# Mutating a minibinder against an M24 metallopeptidase

The target, an M24 family metallopeptidase from Nocardia terpenica: MRCGNRSGRSVRLRLQRIRGGISIAHNEVAFSGEPSEIPLRKGDLFGVDVSLKKDGWCGDTQRMWIVGDETSAQARLLNAVGYQAMCLGISLVRPGAEVQSIARQVQAYVESYGFSMLRVASATGHSIGRVHADGWLIPYYEDPSNAGRVLEKGMVITVEPFISAGSGEGVRLQNSTRSAVSADGALTTYWEHVVAVTDTGCEVLDLREGEDVTFYDHRG

The starting binder, 68 residues long: SIFFDDDDFDDEDDEDDEDDDDEDVPPASSSSRDLIKAIFDAIAEAAGQDPDDINEFLLRLFKAIEDE

In silico complex, binder last:
């Protein structure tokens, strides 16, 4: 059965029929299933991860913002490095690529700024397609689970390195909305795109209008 | 994000439009792209305003998803 009801789009979205979920990133909280009771303030890093299923296919994407556009130098650098870490990961996706090699290179890039990969349950990439998570978790840091995994044409995965301005140790809160936070209270960030492995590289399936995900290697 | 699981999704939005038998690859501009853009545009507009507007928008977004 096809839904014939059409409504006009607006900048202030009418969201009563969204099928999926969202999570909120907010400073040291890498993701949470509900907004916290602590409101967003000017200078905060925040982000929204939107996961949808439409026409039999799952979409999954994360974007970050700075509230009010002014923030600390550390927050601005962390967020920029987080974005470039995702871009680096995307640039390395190709048939035959070893997942551990991608993870190692992303980790080395992030660590070259004095930041850390955030390590906590569910702070990973994953395969995606007709189901949201179809059995393959992809840490974007060196991990035994990446060993022996090789990308092949037609695979669809997320690229979403989670990073921290501190130690990178994370904890899942037991009495919350499944929140993951940095254990030392340090800021976190992550950006996410879905990519499909092509014959020679990858295609970013959820690229935003005007977005350029080309990685620039500043260490040259 | 892996934060979500399959129990969080409704499978009733599975229109069968695969009459093109050679196409089993997610489209580069999936049907969800316009909706995600609308969500992100609304957030970006709110983020240029008072932080209270962002907080209110996010609460409405969660409620809309939860209520189905």
């Amino acid at each position: 059965m096809r839904c014939g009801n059409r409504s006009g789009r607006s900048v202030r979205l009418r969201l009563q029929r969204i099928r999926g979920g969202i999570s909120i990133a907010h400073n040291e909280v890498a993701f949470s299933g509900e907004p916290s009771e602590i409101p967003l303030r000017k200078g905060d890093l925040f982000g929204v991860d939107v996961s949808l299923k439409k026409d039999g296919w799952c979409g999954d994407t994360q974007r970050m913002w700075i509230v009010g556009d002014e923030t600390s130098a550390q927050a601005r650098l962390l967020n920029a490095v987080g974005y470039q870490a995702m871009c680096l990961g995307i640039s390395l996706v190709r048939p035959g690529a070893e997942v551990q090699s991608i993870a190692r290179q992303v980790q080395a890039y992030v660590e070259s700024y004095g930041f850390s990969m955030l390590r906590v349950a569910s702070a990973t990439g994953h395969s995606i397609g007709r189901v949201h998570a179809d059995g393959w978790l992809i840490p974007y840091y060196e991990d035994p689970s990446n060993a022996g995994r090789v990308l092949e044409k037609g695979m669809v995965i997320t690229v979403e390195p989670f990073i921290s301005a501190g130690s990178g140790e994370g904890v899942r809160l037991q009495n919350s909305t499944r929140s993951a936070v940095s254990a030392d209270g340090a800021l976190t960030t992550y950006w996410e795109h879905v990519v499909a492995v092509t014959d020679t590289g990858c295609e970013v399936l959820d690229l935003r209008e005007g977005e350029d995900v080309t990685f620039y290697d500043h260490r040259g | 994000s892996i934060f979500f699981d399959d129990d969080d999704f409704d499978d009733e939005d599975d229109e069968d439009d695969e009459d093109d038998d050679d196409e089993d690859v997610p489209p580069a501009s999936s049907s969800s792209r316009d909706l995600i853009k609308a969500i992100f545009d609304a957030i970006a507009e709110a983020a240029g305003q008072d932080p209270d507007d962002i907080n209110e928008f996010l609460l409405r977004l969660f409620k809309a998803i939860e209520d189905e």

The site combines greasy target strand residues, including I22, F46, V50, L52 and W65, with a polar region around D49 and H132. The binder meets it with a long N-terminal loop and two helices. All structures and binding effects here are computed, not measured.

Each round mutates the template, the best design so far. Target residues are marked as such; all others are the binder's.

## Round 1

Would F3L + L59Y bind the target better or worse than the template?

Prediction: About the same, so the template stays.

Loop residue F3 rests on target S23, F31 and R178, while L59 in helix 2 only grazes target P35. The variant has no reliable pose, so the tie says little about either replacement.

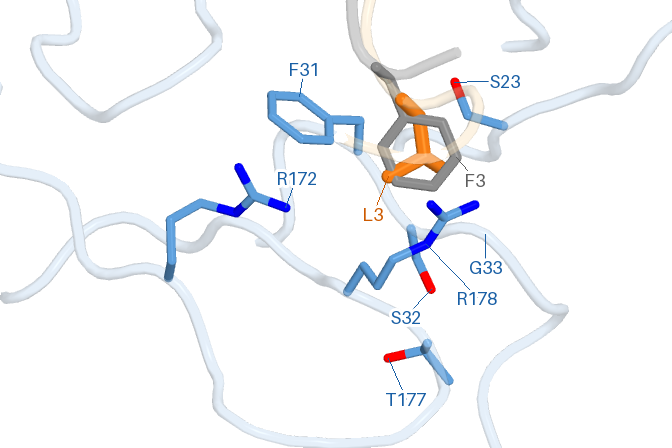
F3L near target S23, F31 and R178, with the old side chain gray, the new one orange and the target's residues blue. Throughout, dashed lines are the polar contacts of just the one model drawn; the text goes by what most predictions agree on, which may be fewer bonds.

## Round 2

Evaluate D6E + P26K + L35S + F62Y: better binder, worse binder, or equivalent?

Prediction: Roughly equivalent; nothing is kept.

In the loop, D6 hydrogen-bonds to the backbone of target H132, and P26 touches target W57. In the helices, L35 meets target I18 and L52, and F62 meets target I22 and P35. Serine gives up a greasy side chain, but the uncertain pose leaves the tie unexplained.

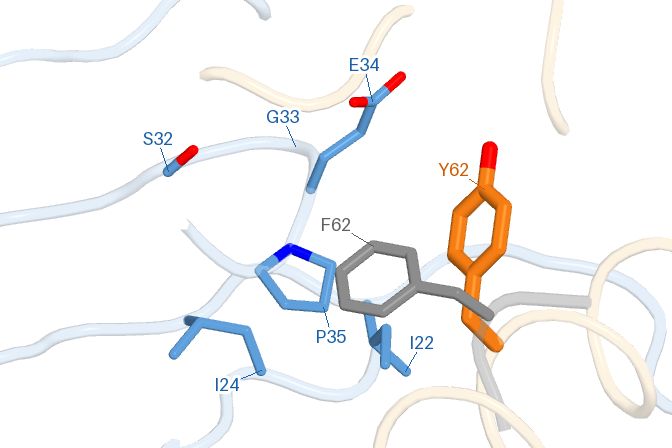
F62Y, laid onto the earlier pose, near target I22, I24 and P35.

## Round 3

How does S30K bind compared with the template?

Prediction: More tightly, and it becomes the template.

S30 in helix 1 just brushes target L205, and lysine finds no lasting partner. Elsewhere, A47 and R60 gain hydrogen bonds to the target backbone while F3 loses some packing. The benefit may be indirect; the lysine's own contacts do not explain it.

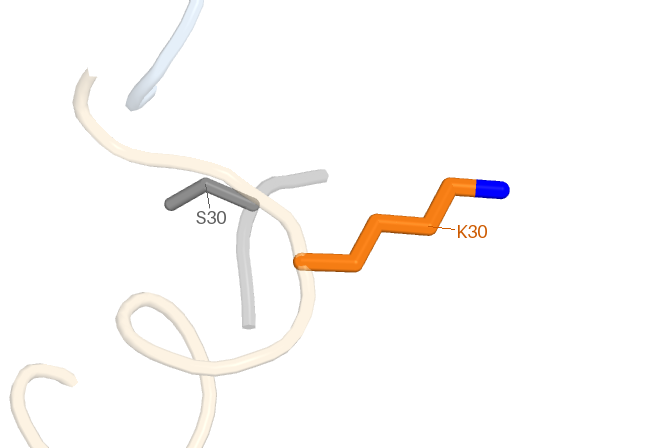
S30K, with no target residue close enough to draw.

## Round 4

Does F9W + R60D + I65L + E68N reduce binding?

Prediction: No, it increases it. All four carry forward.

The pose shifts. Tryptophan's larger ring keeps target G20, S51 and K53, trading L52 and H132 for R19. In helix 2, D60 replaces a backbone hydrogen bond with a salt bridge to target R12, and L65 settles against target L15, G20 and G21. The previously unengaged terminal position, now N68, hydrogen-bonds to the backbone of target L15 and I18. Any of these could contribute.

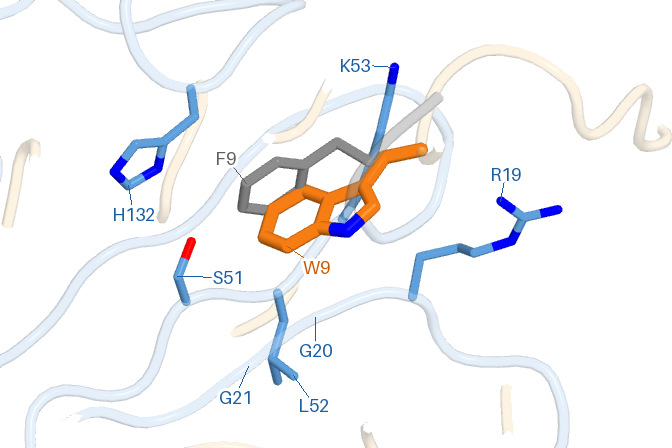
F9W near target R19, G20, S51 and K53.

## Round 5

Would F4G + K37R + I54H bind better or worse?

Prediction: Far worse, and the template stays.

No dependable pose emerges. Glycine removes the ring lying against target I22, S51 and H132, and histidine brings polarity to the helix 2 contact with target L40, F46 and V67. Both seem costlier than K37R, which retains the charge that pairs with target E209.

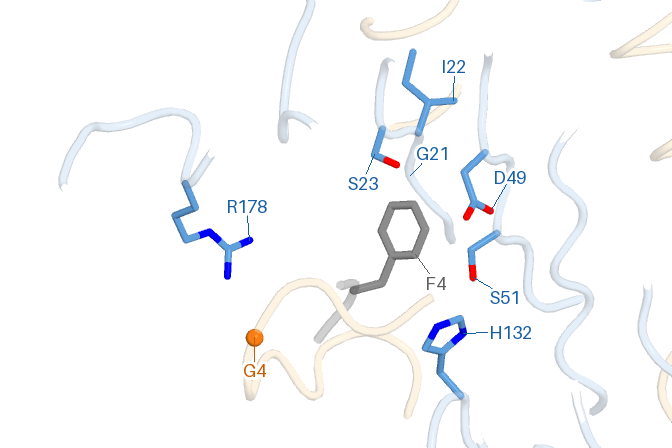
F4G, laid onto the earlier pose, near target I22, S51 and H132.

## Round 6

Is A42S + I54Q a better, worse or equivalent binder?

Prediction: A much worse binder; both mutations are dropped.

A42 in helix 1 touches target S7, and I54 covers target L40, F46 and V67. The new pose is unreliable, but a polar amide would plausibly lack partners on that greasy patch. A42S cannot be cleared of blame.

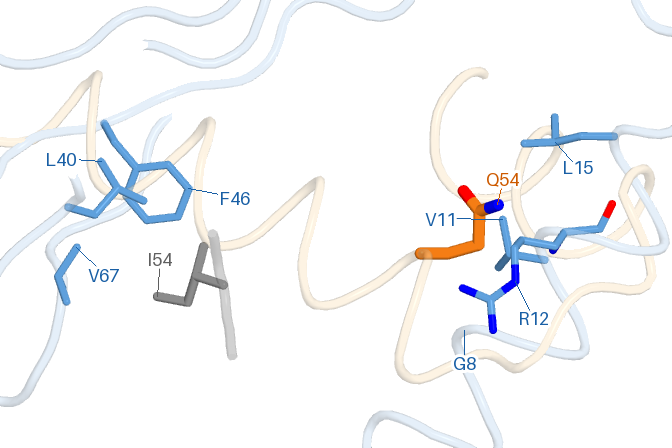
I54Q, laid onto the earlier pose, near target L40, F46 and V67.

## Round 7

How does S29M + K37L compare with the template?

Prediction: It binds more tightly and takes over as template.

Both sit in helix 1. M29 keeps serine's contacts with target V194, L205 and D206, adds target G59 and D60, and forms a backbone hydrogen bond with target C58. L37 gives up the salt bridge to target E209 and leans on target R208. The added packing may outweigh the lost charge pair.

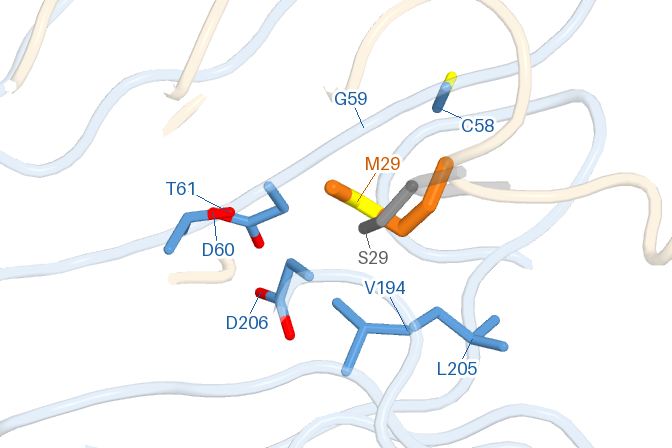
S29M near target C58, G59, V194 and L205.

## Round 8

Does D6A + F40I + L61E reduce binding?

Prediction: Yes, sharply. The template stays.

The variant cannot be placed with confidence. F40 in helix 1 spans target V50, T61, R63 and W65, which the smaller isoleucine may fail to cover. L61E puts a charge where helix 2 meets hydrophobic target I22, and D6A removes a carboxylate beside target H132. Their shares cannot be separated.

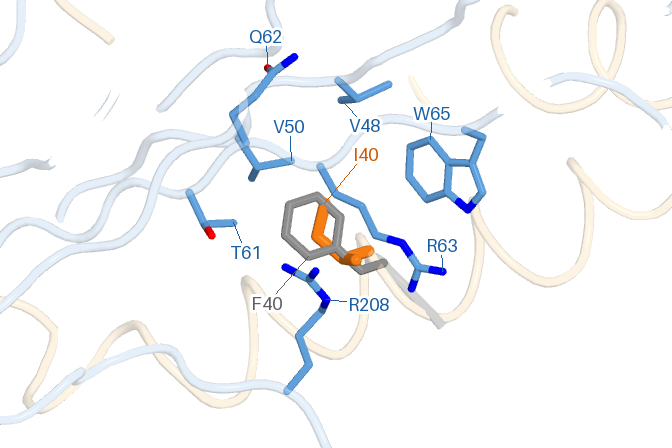
F40I near target V50, T61, R63 and W65.

## Round 9

Would I36H + P51W bind better or worse?

Prediction: Neither; about the same, so both are set aside.

H36 preserves isoleucine's packing on target V50 and L52. At the start of helix 2, W51 extends proline's contact with target V67 to L40, F46 and W65, but I43 loses target F46. The large ring may simply displace existing packing.

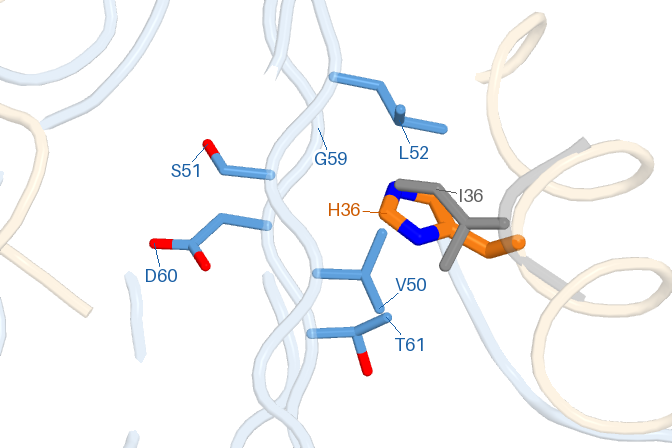
I36H near target V50, L52 and T61.

## Round 10

Evaluate L35E + I36R + F40M + D60N: better, worse, or equivalent?

Prediction: Much worse; none carries forward.

There is no trustworthy pose. Charges replace L35 and I36, which face hydrophobic target L15, I18, V50 and L52. Methionine removes the F40 ring, and N60 cannot form the salt bridge to target R12. Burying charge is a likely cost, though no mutation is tested alone.

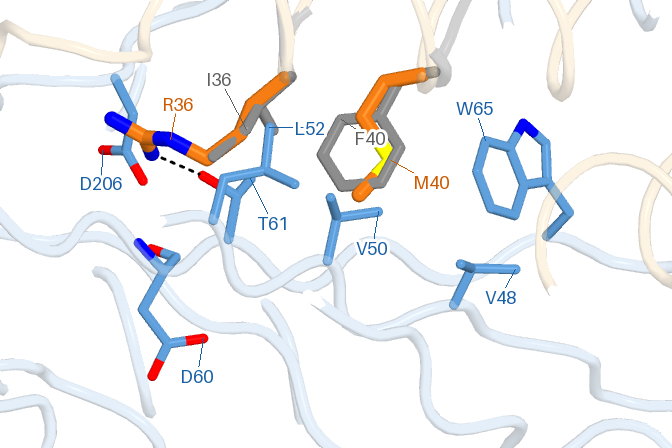
F40M + I36R near target V50, L52, T61 and W65.

## Round 11

How does F3L + A28F + I54R + L58F bind relative to the template?

Prediction: Far more weakly, so the template holds.

The pose is again uncertain. Arginine brings charge to target L40, F46 and V67, a plausible cause. Phenylalanine could also crowd position 58, against target I24 and F46, or position 28, which skims target W57. F3L, beside target F31, appeared in the round 1 tie, but on a different template.

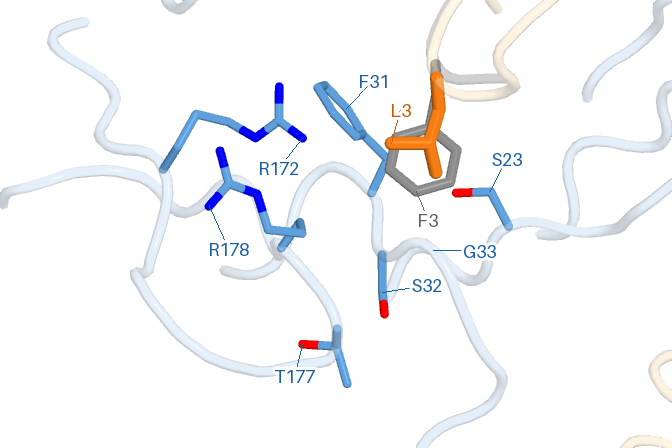
F3L near target S23, F31 and G33.

## Round 12

Does I36T + I54Y + L58R reduce binding?

Prediction: Yes, heavily. All three are discarded.

With no credible pose, only the old contacts offer clues. Tyrosine adds bulk and a hydroxyl, and arginine a charge, where I54 and L58 share target F46. Threonine offers less greasy surface to target V50 and L52, though histidine's tie in round 9 suggests position 36 tolerates some polarity.

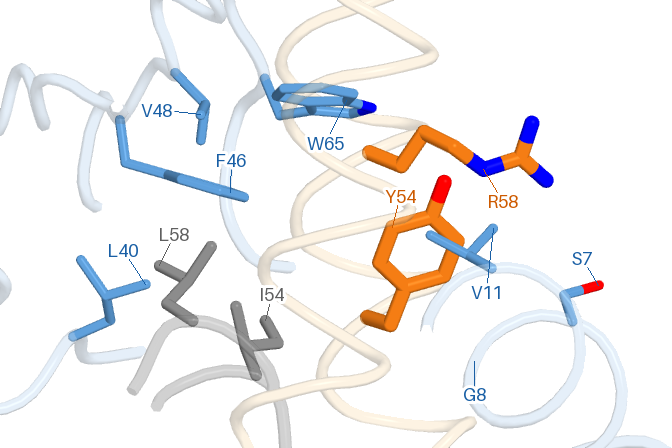
L58R + I54Y, laid onto the earlier pose, near target L40, F46 and V48.

## Round 13

Would S1I + D6A bind better or worse?

Prediction: About the same; the template is unchanged.

I1 gains packing on target F31 and F162. Its backbone keeps hydrogen bonds to target D49, H132 and E160 but loses those to target D60, H126 and E192. A6 still touches target H132, without the hydrogen bond. Gains and losses may cancel, and D6A looks an unlikely main cause in round 8.

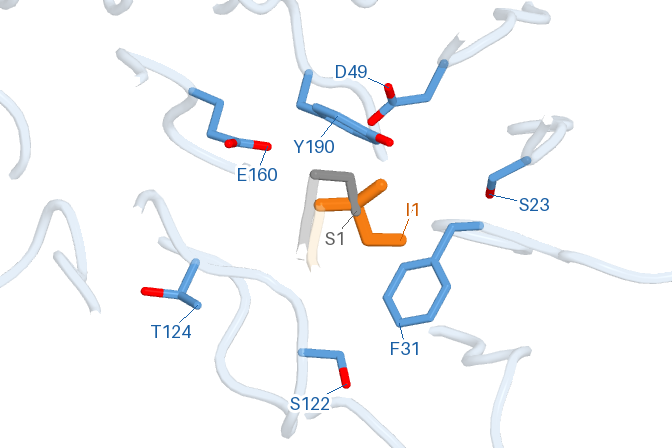
S1I near target F31, D49 and E160.

## Round 14

Is P51V + I54L + L59R a better, worse or equivalent binder?

Prediction: A better binder, and the new template.

Along helix 2, V51 adds target L40 and R41 to proline's contact with target V67. L54 lets go of target V67 but holds L40 and F46, staying aliphatic unlike earlier replacements there. R59 turns a glancing touch on target P35 into packing and hydrogen-bonds to the backbone of target S36. The credit cannot be divided.

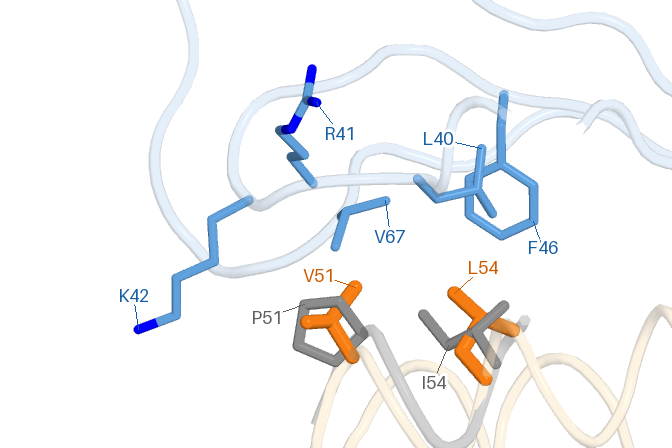
P51V + I54L near target L40, R41, F46 and V67.

## Round 15

How does D22F bind compared with the template?

Prediction: About equally well, so it is not adopted.

Loop residue D22 has no stable target contact, and phenylalanine only skims target W57, K153 and G154. The ring probably buries too little surface to matter.

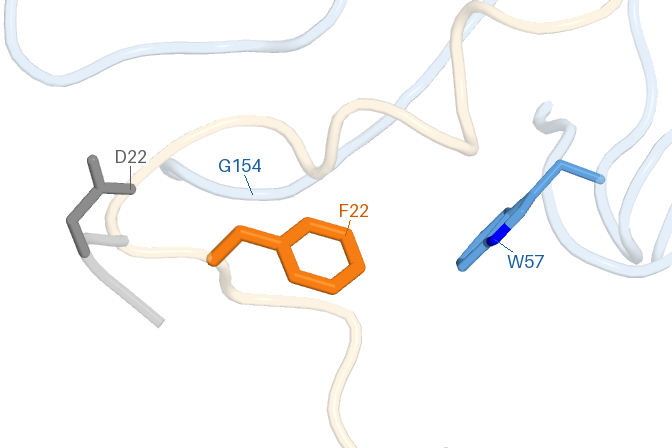
D22F, with the old binder laid onto the new pose, near target W57 and G154.

## What this target wants

The best design is the round 14 template: SIFFDDDDWDDEDDEDDEDDDDEDVPPAMKSSRDLILAIFDAIAEAAGQDVDDLNEFLRDLFKALEDN

It carries F9W + S29M + S30K + K37L + P51V + I54L + L59R + R60D + I65L + E68N and is predicted to bind far better than the start, with a confidently modelled interface.

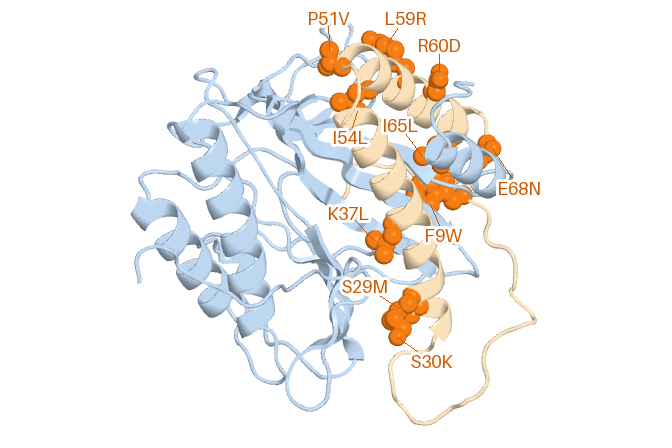
The final complex, target pale blue and binder pale orange, with side chains that differ from the start as orange spheres.

The predictions favor hydrophobic helix faces against the target's strands: L35 and I36 on target L52, aromatic F40 on target V50 and W65, and L54, L58 and L61 on target L40, F46 and I22. Position 54 appears to need an aliphatic side chain, since every variant with histidine, glutamine, arginine or tyrosine there fares far worse, although always alongside other mutations.

In the loop, the favored design keeps the backbone hydrogen bonds of residue 1 and aromatic rings at 4 and 9. Around the core, it places methionine at 29 against target L205 and pairs polar groups with partners: D60 with target R12, K30 with target E203, and R59 and N68 with the target backbone.

The predictions argue against charge on the greasy helix faces and against shrinking F4 or F40, and show no gain from extra bulk at 22 or, paired with I36H, at 51.